Mutating an antibody Fv against a DUF5678 domain-containing protein

The target is a DUF5678 domain-containing protein from the Asgard group, possibly a single domain of it.

Target sequence: MSVLIKNVKKELYARFKAKAAMKGLKLSEAFEEAMIKWINEDSPQTEEDKERALNNATLRRIRAELIKEHENEWVVISSGKLIGIYTDRERAIKAIRENNLEGKCNIVTPVKPLRRKVSIRYRRKE

Starting Fv, with heavy (HC) and light (LC) chains each numbered sequentially: VH: EVQLVESGGGLVQPGKSLKLSCEASGFTFGGYFMHWVRQAPGRGLESVAYILNIPNLKKYADAVKGRFTVSRDNAKNLLFLQMNILKSEDTAMYYCARDEPREDYWGQGTMVTVSS VL: DIQMTQSPSSLPASLGDRVTINCQASQDIEKDVNWYQQKPGKAPKLLIYYASFLADGVPSRFSGSGSGRDSSFTISSLESEDIGSYYCQQDGGLLPTFGPGTKLEIK

Predicted starting complex, target first:
């Protein structure tokens, strides 16, 4: 698809082209990459992406307090809400069924200290 | 319909105690984290206390630590704030809020005035 | 407690203006920031959560962005019903904390 864009600042466009060349990208590829970043930064994400982000935010928020008395117990989070804390993995998975959470985006994990801070974007590489 | 109704406010002298209540309806109260927020007349919002739905995990603003206690009764859909050793700086409208990631609900507030 | 600062503290604006309010946290809070509107005599109302997601029923003229310590809130075209005070709130720590607020006035 071809697009004509007028009134772009000359210096900005020159810098954009130079960066595309440094990255070994065709200009069209550099534009697509930039448009994807812009759309994703300002647009609503999918419902699944939102649920995953909210679940991770809730876990991040409560982990330090949970470790104090619940280390190595299992936490279940769904729709950004704490469903429960369980003594083992089996009971946590049972809680998924009991709360009708199969097929939803859930966190089921033992409560442990993080070895080092990991951003959500690092997890995408796997 | 989701409703949160605060009660127990009033005029009280410095050094005295007051217990606020918040009655929840229209939702499963025990599934939500709850928040006490206050606002002094003409001032901004200030968090007071936060309580998780399980177990009794709580956090307090520095200004109220050791004086205020938040608690909840999930069977009765009640949230409480026990306020001890009240000071004039505790004068504010006290709101009960349901903490929901996508949508929140606040009560209308109950006024606490701490004055000689 | 995580400290929140907010600027400007008072913002006179005309109808149809694009309005931007900035908020800064005392530490990295990633995208754990919410924006509230409070009209005089009313309880606060959630507008934006997780830095950029619109709460249910909120008009699309409201938006948010940010990550780390810095976030911003924008009204793309100010309407008369938008008068009130606006607060950022972090919820990256267990105790949420609010910014000092921005009073938005129509002029």
């Amino acid at each position: 698809m071809s697009v004509l864009i007028k009134n772009v600042k000359k210096e900005l466009y020159a810098r954009f082209k130079a960066k595309a060349a440094m990255k070994g990208l065709k200009l069209s590829e550099a534009f697509e990459e930039a448009m994807i970043k812009w759309i994703n930064e300002d647009s609503p994400q999918t419902e699944e992406d939102k649920e995953r982000a909210l679940n991770n935010a809730t876990l991040r928020r409560i982990r330090a307090e949970l470790i104090k008395e619940h280390e190595n117990e299992w936490v279940v989070i769904s729709s950004g809400k704490l469903i429960g804390i369980y003594t083992d993995r089996e009971r946590a998975i049972k809680a998924i069924r009991e709360n009708n959470l199969e097929g939803k985006c859930n966190i089921v994990t033992p409560v442990k200290p993080l070895r080092r801070k990991v951003s959500i974007r690092y997890r995408r590489k796997e | 319909e989701v409703q949160l109704v605060e009660s127990g406010g009033g005029l009280v002298q410095p050094g005295k105690s007051l217990k606020l209540s918040c009655e929840a309806s229209g939702f499963t109260f025990g599934g939500y984290f709850m928040h006490w927020v206050r606002q002094a007349p003409g001032r901004g919002l200030e968090s007071v206390a936060y309580i998780l739905n399980i177990p009794n995990l709580k956090k307090y603003a520095d200004a109220v630590k050791g004086r205020f206690t938040v608690s909840r009764d999930n069977a009765k859909n009640l949230l409480f704030l026990q306020m001890n050793i009240l000071k004039s700086e505790d004068t504010a409208m006290y709101y009960c809020a349901r903490d929901e990631p996508r949508e929140d609900y606040w009560g209308q507030g109950t006024m606490v005035t701490v004055s000689s | 407690d995580i400290q929140m600062t907010q600027s400007p503290s008072s913002l006179p604006a005309s109808l149809g203006d694009r309005v931007t309010i900035n908020c800064q946290a005392s530490q990295d809070i990633e995208k754990d920031v919410n924006w509230y509107q409070q009209k005089p005599g009313k309880a606060p109302k959630l507008l934006i959560y997780y830095a950029s997601f619109l709460a249910d029923g909120v008009p699309s003229r409201f938006s948010g962005s940010g990550s780390g310590r810095d976030s911003s809130f924008t009204i793309s075209s100010l309407e008369s019903e938008d008068i009130g005070s606006y607060y950022c709130q972090q919820d990256g720590g267990l105790l949420p904390t609010f910014g000092p607020g921005t009073k938005l006035e129509i002029k």

Nothing here rests on a binding measurement; every structure and outcome is a prediction.

1. Mutating LC phenylalanine 53 to methionine (CDR-L2) and LC proline 96 to isoleucine (CDR-L3) ranks far lower than the start, which remains the incumbent. LC Met53 keeps the ring's contact with target Lys50 and adds target Pro44, while LC Ile96 only grazes target Arg61, as proline did. These contacts do not explain the drop. Proline restricts the backbone, so its loss may loosen CDR-L3.

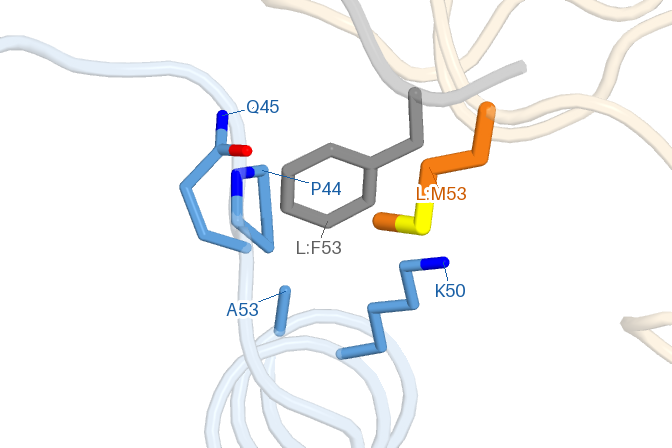
LC phenylalanine 53 to methionine, with the old side chain in gray, the new one in orange, and target Pro44, Gln45, Lys50 and Ala53 in blue. The close-ups each come from a single predicted structure, whose polar contacts are dashed; the text follows the consensus of the predictions, so the two can differ.

2. With HC tyrosine 50 to glutamine and HC proline 55 to glutamine, both in CDR-H2, predicted affinity is lower. HC Tyr50 lies against target Arg61 and hydrogen-bonds to it, whereas glutamine hardly reaches it. HC Gln55 likewise loosens proline's contact with target His70. The backbones of LC Gly93 and LC Leu94 also lose their hydrogen bonds to Arg61, suggesting that the tyrosine helps position this arginine for both chains.

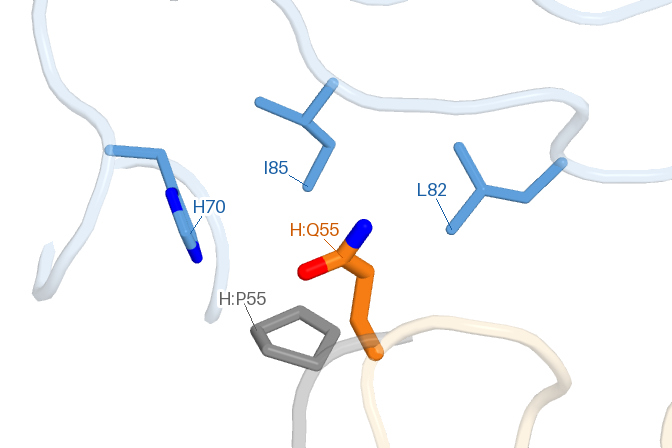
HC proline 55 to glutamine, with target His70, Leu82 and Ile85.

3. HC tyrosine 32 to lysine (CDR-H1) with LC phenylalanine 53 to tyrosine is less likely to bind, by the model. The HC Tyr32 ring rests against target Lys81, so the mutation puts a positive charge beside another. That repulsion, with HC Phe33 losing target Ile62, plausibly outweighs the gains: a hydrogen bond from LC Tyr53 to target Gln45 and a salt bridge from HC Glu100 to Lys81.

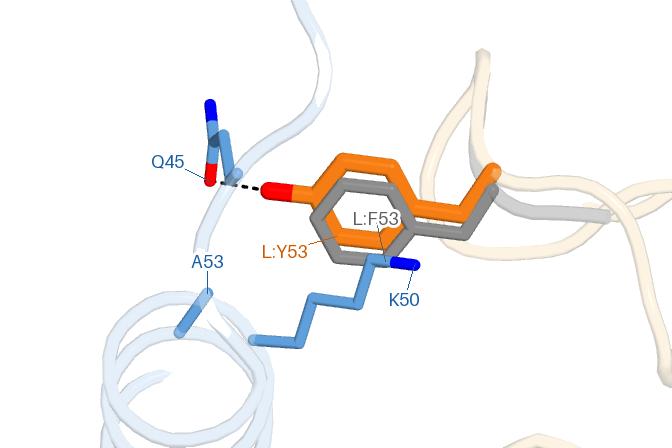
LC phenylalanine 53 to tyrosine, with target Gln45, Lys50 and Ala53.

4. This mutant combines LC tyrosine 50 to aspartate (CDR-L2) with LC proline 96 to glutamine, and it ranks far lower. LC Asp50 still touches target Ala53 and adds a salt bridge to target Arg60, while LC Gln96 stays at the margin of target Arg61. However, HC Pro101 loses target Gly80, LC Asp91 loses a backbone hydrogen bond to Arg61, and HC Arg102 comes close to the like-charged target Lys50. Either mutation could cause this disturbance.

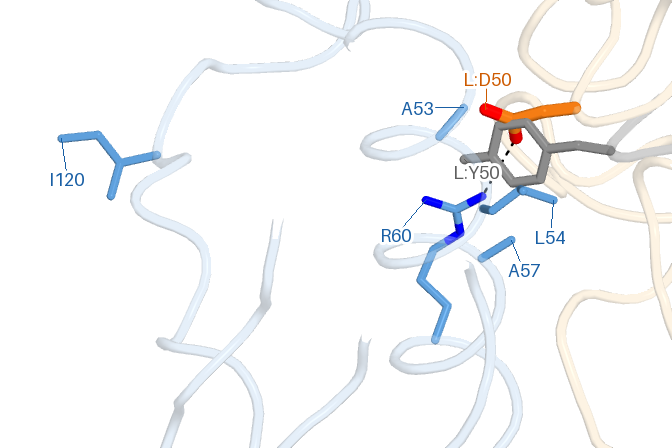
LC tyrosine 50 to aspartate, with target Ala53, Leu54, Ala57 and Arg60.

5. For HC asparagine 53 to arginine (CDR-H2) plus LC aspartate 32 to lysine (CDR-L1), predicted affinity is far lower. The model cannot place the antibody reliably, so only the old contacts can guide us. HC Asn53 hydrogen-bonds to the backbone of target Leu82, a job the much longer arginine may not manage. LC Asp32 pairs with target Arg60, which a lysine would be expected to repel.

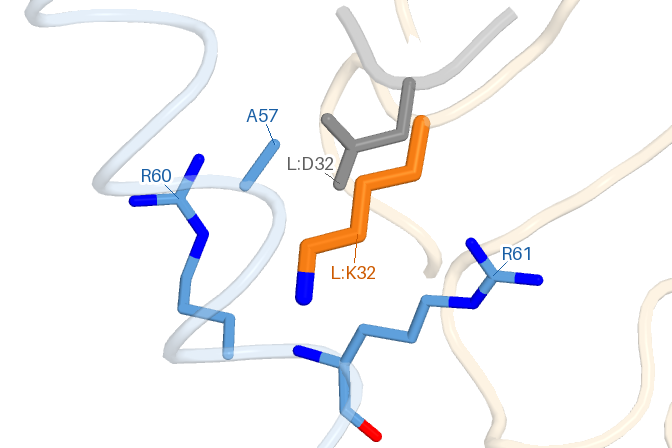
LC aspartate 32 to lysine, with target Ala57, Arg60 and Arg61.

6. Changing HC phenylalanine 33 to leucine (CDR-H1) and LC proline 96 to asparagine gives a mutant far less likely to bind, by the model. Again no dependable complex emerges. HC Phe33 spans target Thr58, Ile62 and Leu82, a largely nonpolar patch that leucine may be too small to cover. But the other LC Pro96 replacements also accompany large drops, so we cannot blame leucine alone.

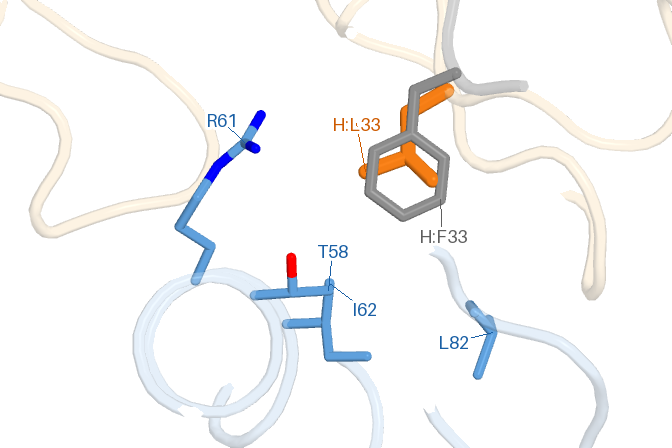
HC phenylalanine 33 to leucine, with target Thr58, Arg61, Ile62 and Leu82.

7. In CDR-L3, LC glycine 93 to leucine and LC leucine 94 to glutamate together rank far lower. Both original residues hydrogen-bond to target Arg61 through their backbones, and LC Leu94 also leans on target Glu65. Neither replacement keeps a stable contact, and a new salt bridge from LC Asp91 to Arg61 does not compensate. The loop may need glycine's backbone freedom, and Glu65 may repel the new glutamate.

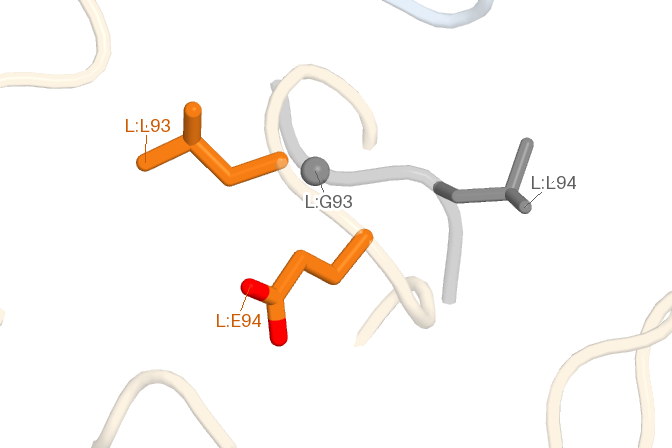
LC glycine 93 to leucine and LC leucine 94 to glutamate, with the old binder overlaid on the new pose and no target residue near enough to draw.

8. With HC glutamate 100 to aspartate (CDR-H3) and LC glutamate 30 to tyrosine (CDR-L1), predicted affinity is higher, and this mutant becomes the incumbent. HC Asp100 brushes target Lys81, where glutamate had no lasting contact. LC Tyr30 gives up a salt bridge to target Arg60 but still lies against it, and LC Asp91 loses its backbone hydrogen bond to target Arg61. Aromatic rings pair well with arginine, which may help, although the contacts do not clearly explain the gain.

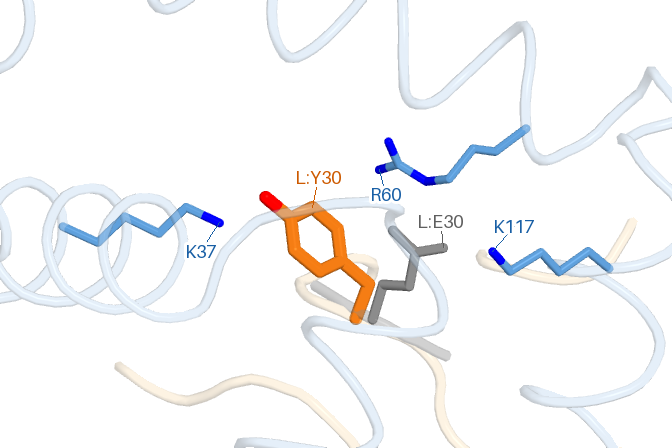
LC glutamate 30 to tyrosine, with target Lys37, Arg60 and Lys117.

9. Here the mutations are HC tyrosine 32 to tryptophan, HC leucine 52 to aspartate (CDR-H2), LC tyrosine 49 to arginine (framework) and LC leucine 94 to phenylalanine. The mutant ranks far lower than the incumbent, and its placement is uncertain. Charges replace HC Leu52, near target Ile62, and LC Tyr49, against target Leu54, probably a poor match for those hydrophobic neighbors. The larger rings may also crowd target Lys81 and Glu65.

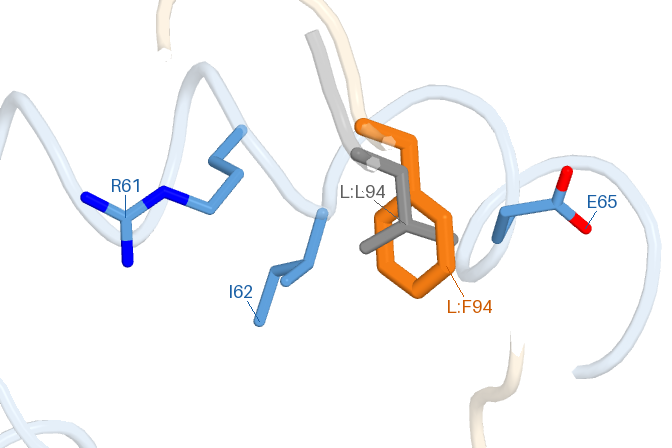
LC leucine 94 to phenylalanine, with target Arg61, Ile62 and Glu65.

10. LC aspartate 28 to threonine (CDR-L1) and LC tyrosine 50 to phenylalanine leave predicted affinity about the same, and the incumbent stays. Neither residue at LC 28 engages the target consistently. LC Phe50 keeps target Ala53 but loses target Ala57, so the tyrosine hydroxyl appears dispensable.

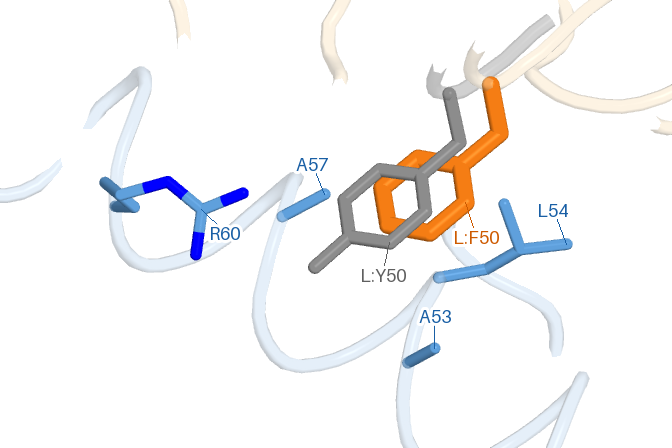
LC tyrosine 50 to phenylalanine, with target Ala53, Leu54, Ala57 and Arg60.

11. A mutant carrying HC tyrosine 50 to glycine, HC isoleucine 54 to leucine (CDR-H2), HC arginine 102 to lysine (CDR-H3) and LC phenylalanine 53 to asparagine is far less likely to bind, by the model. Glycine removes both the ring and the hydrogen bond at target Arg61, the likeliest cost given mutant 2. HC Lys102 keeps the salt bridge to target Glu51 but drops the one to Glu47. LC Asn53 only skims target Gln45 and Lys50, which the ring covered, and HC Leu54 remains loosely against target Leu82.

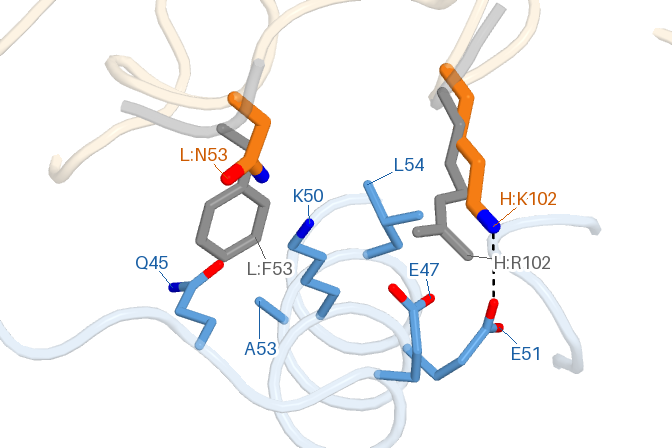
HC arginine 102 to lysine and LC phenylalanine 53 to asparagine, with target Gln45, Glu47, Lys50, Glu51 and Leu54.

12. HC leucine 57 to isoleucine (CDR-H2) with LC aspartate 91 to threonine (CDR-L3) ranks higher and takes over as the incumbent. HC Ile57 touches target Glu65 and Leu66 more lightly than leucine did, and LC Thr91, like aspartate, only grazes target Arg61. The contacts offer no explanation. Both new residues are beta-branched and might steady their loops.

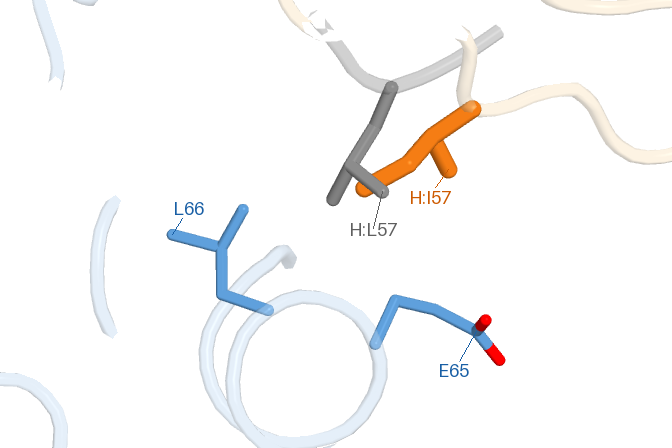
HC leucine 57 to isoleucine, with target Glu65 and Leu66.

13. After HC proline 55 to glycine and LC leucine 94 to isoleucine, the mutant ranks about level with the incumbent, which is retained. HC 55 has no stable contact before or after. LC Ile94 preserves the backbone hydrogen bond to target Arg61 and the contact with target Glu65, and adds target Ile62. HC Lys59 gains a salt bridge to Glu65, while LC Pro96 slips from Arg61. A similarly sized aliphatic residue thus seems acceptable at LC 94.

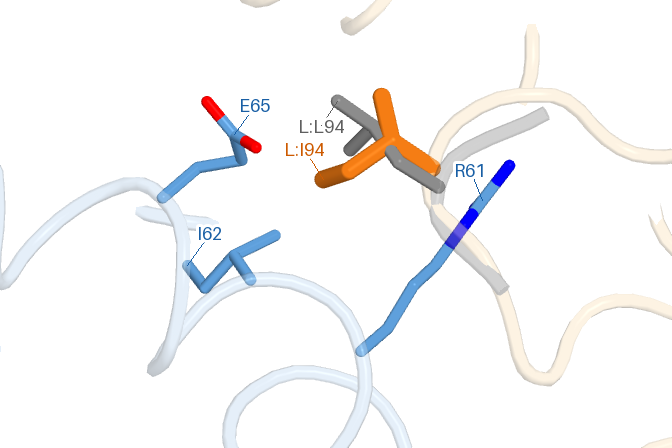
LC leucine 94 to isoleucine, with target Arg61, Ile62 and Glu65.

14. With LC aspartate 32 to glutamate and LC tyrosine 49 to phenylalanine, predicted affinity is essentially unchanged, so the incumbent stands. LC Glu32 keeps the salt bridge to target Arg60 and also reaches target Ala57, while LC Phe49 covers target Leu54 as tyrosine did. In contrast to mutants 5 and 9, the negative charge and the ring survive, and these are probably what matter.

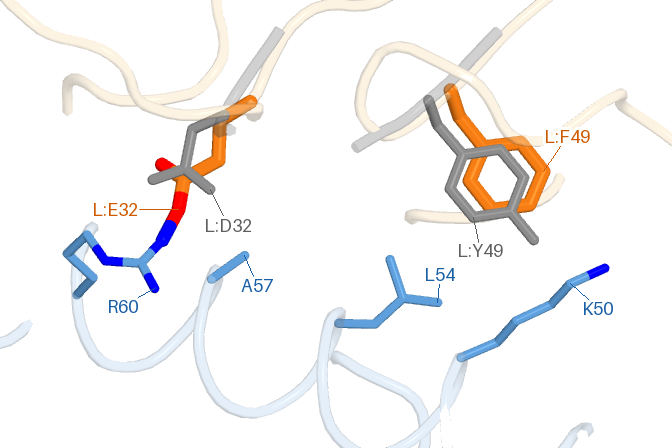
LC aspartate 32 to glutamate and LC tyrosine 49 to phenylalanine, with target Lys50, Leu54, Ala57 and Arg60.

15. Combining HC isoleucine 54 to valine, HC proline 55 to glycine, HC aspartate 104 to proline (CDR-H3) and LC phenylalanine 53 to leucine makes a new incumbent, more likely to bind, by the model. HC Val54 adds target Ile85 to its contact with Leu82, HC Gly55 brushes target His70, and HC Pro104, like aspartate, has no steady partner. LC Leu53 keeps target Lys50 and adds Pro44, though methionine did the same in mutant 1. Elsewhere, HC Asp100 forms a salt bridge with target Lys81, LC Tyr50 reaches Pro44, and LC Ser52 hydrogen-bonds to target Ser43. The gain may come from this broader fit, and no single mutation can claim it.

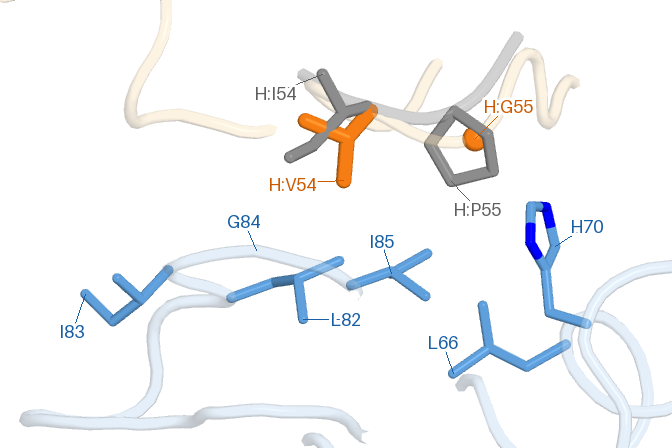
HC isoleucine 54 to valine and HC proline 55 to glycine, with target Leu66, His70, Leu82 and Ile85.

16. HC glycine 55 to arginine with HC aspartate 100 to glycine ranks about the same, and the incumbent holds. HC Arg55 hydrogen-bonds to target His70 and the backbone of Ile85, and forms a salt bridge with target Glu73. Meanwhile HC Gly100 gives up the salt bridge to target Lys81, HC Leu52 loses target Ile62, and HC Val54 loses target Leu82. Gains and losses appear to cancel.

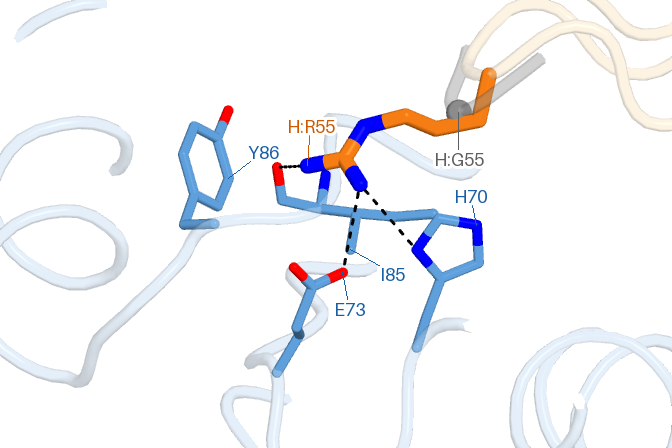
HC glycine 55 to arginine, with target His70, Glu73, Ile85 and Tyr86.

The best design is mutant 15, which also carries the mutations of mutants 8 and 12. It ranks far higher than the start, and its interface is modelled with confidence.

Final Fv: VH: EVQLVESGGGLVQPGKSLKLSCEASGFTFGGYFMHWVRQAPGRGLESVAYILNVGNIKKYADAVKGRFTVSRDNAKNLLFLQMNILKSEDTAMYYCARDDPREPYWGQGTMVTVSS VL: DIQMTQSPSSLPASLGDRVTINCQASQDIYKDVNWYQQKPGKAPKLLIYYASLLADGVPSRFSGSGSGRDSSFTISSLESEDIGSYYCQQTGGLLPTFGPGTKLEIK

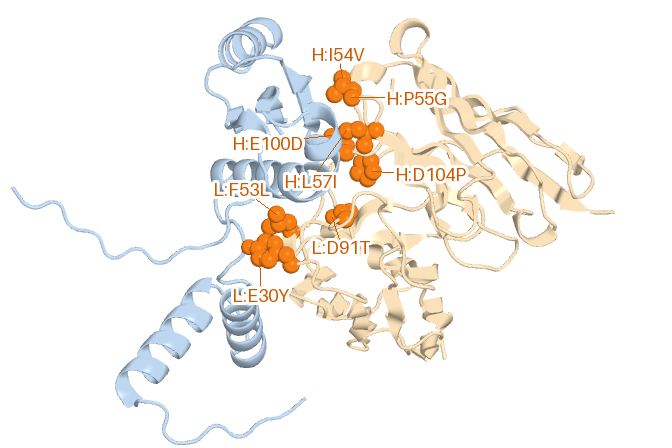
The final complex, with the target in pale blue, the binder in pale orange and side chains that differ from the start as orange spheres.

What does this target want? Mutations always come in groups here, so conclusions about single positions are inferences. The predictions favor surrounding target Arg61 with HC Tyr50, HC Asp99 and the backbones of LC Gly93 and LC Leu94, while keeping LC Pro96 and leucine or isoleucine at LC 94. For target Arg60 they favor an acid at LC 32 and tyrosine at LC 30. Target Lys81 suits HC Tyr32 and HC Asp100, while target Glu47 and Glu51 suit HC Arg102.

Over target Thr58, Ile62, Leu66, Leu82 and Ile85, the predictions favor the nonpolar HC Phe33, Leu52, Val54 and Ile57, with HC Asn53 bonding to the target backbone. Rings at LC 49 and LC 50 suit target Leu54 and Ala53, with or without a hydroxyl, and LC Leu53 fits against target Pro44 and Lys50. The changes to avoid are positive charges beside target Arg60 or Lys81, charges against the hydrophobic patches, loss of the HC Tyr50 ring, and replacement of the glycine or proline in CDR-L3.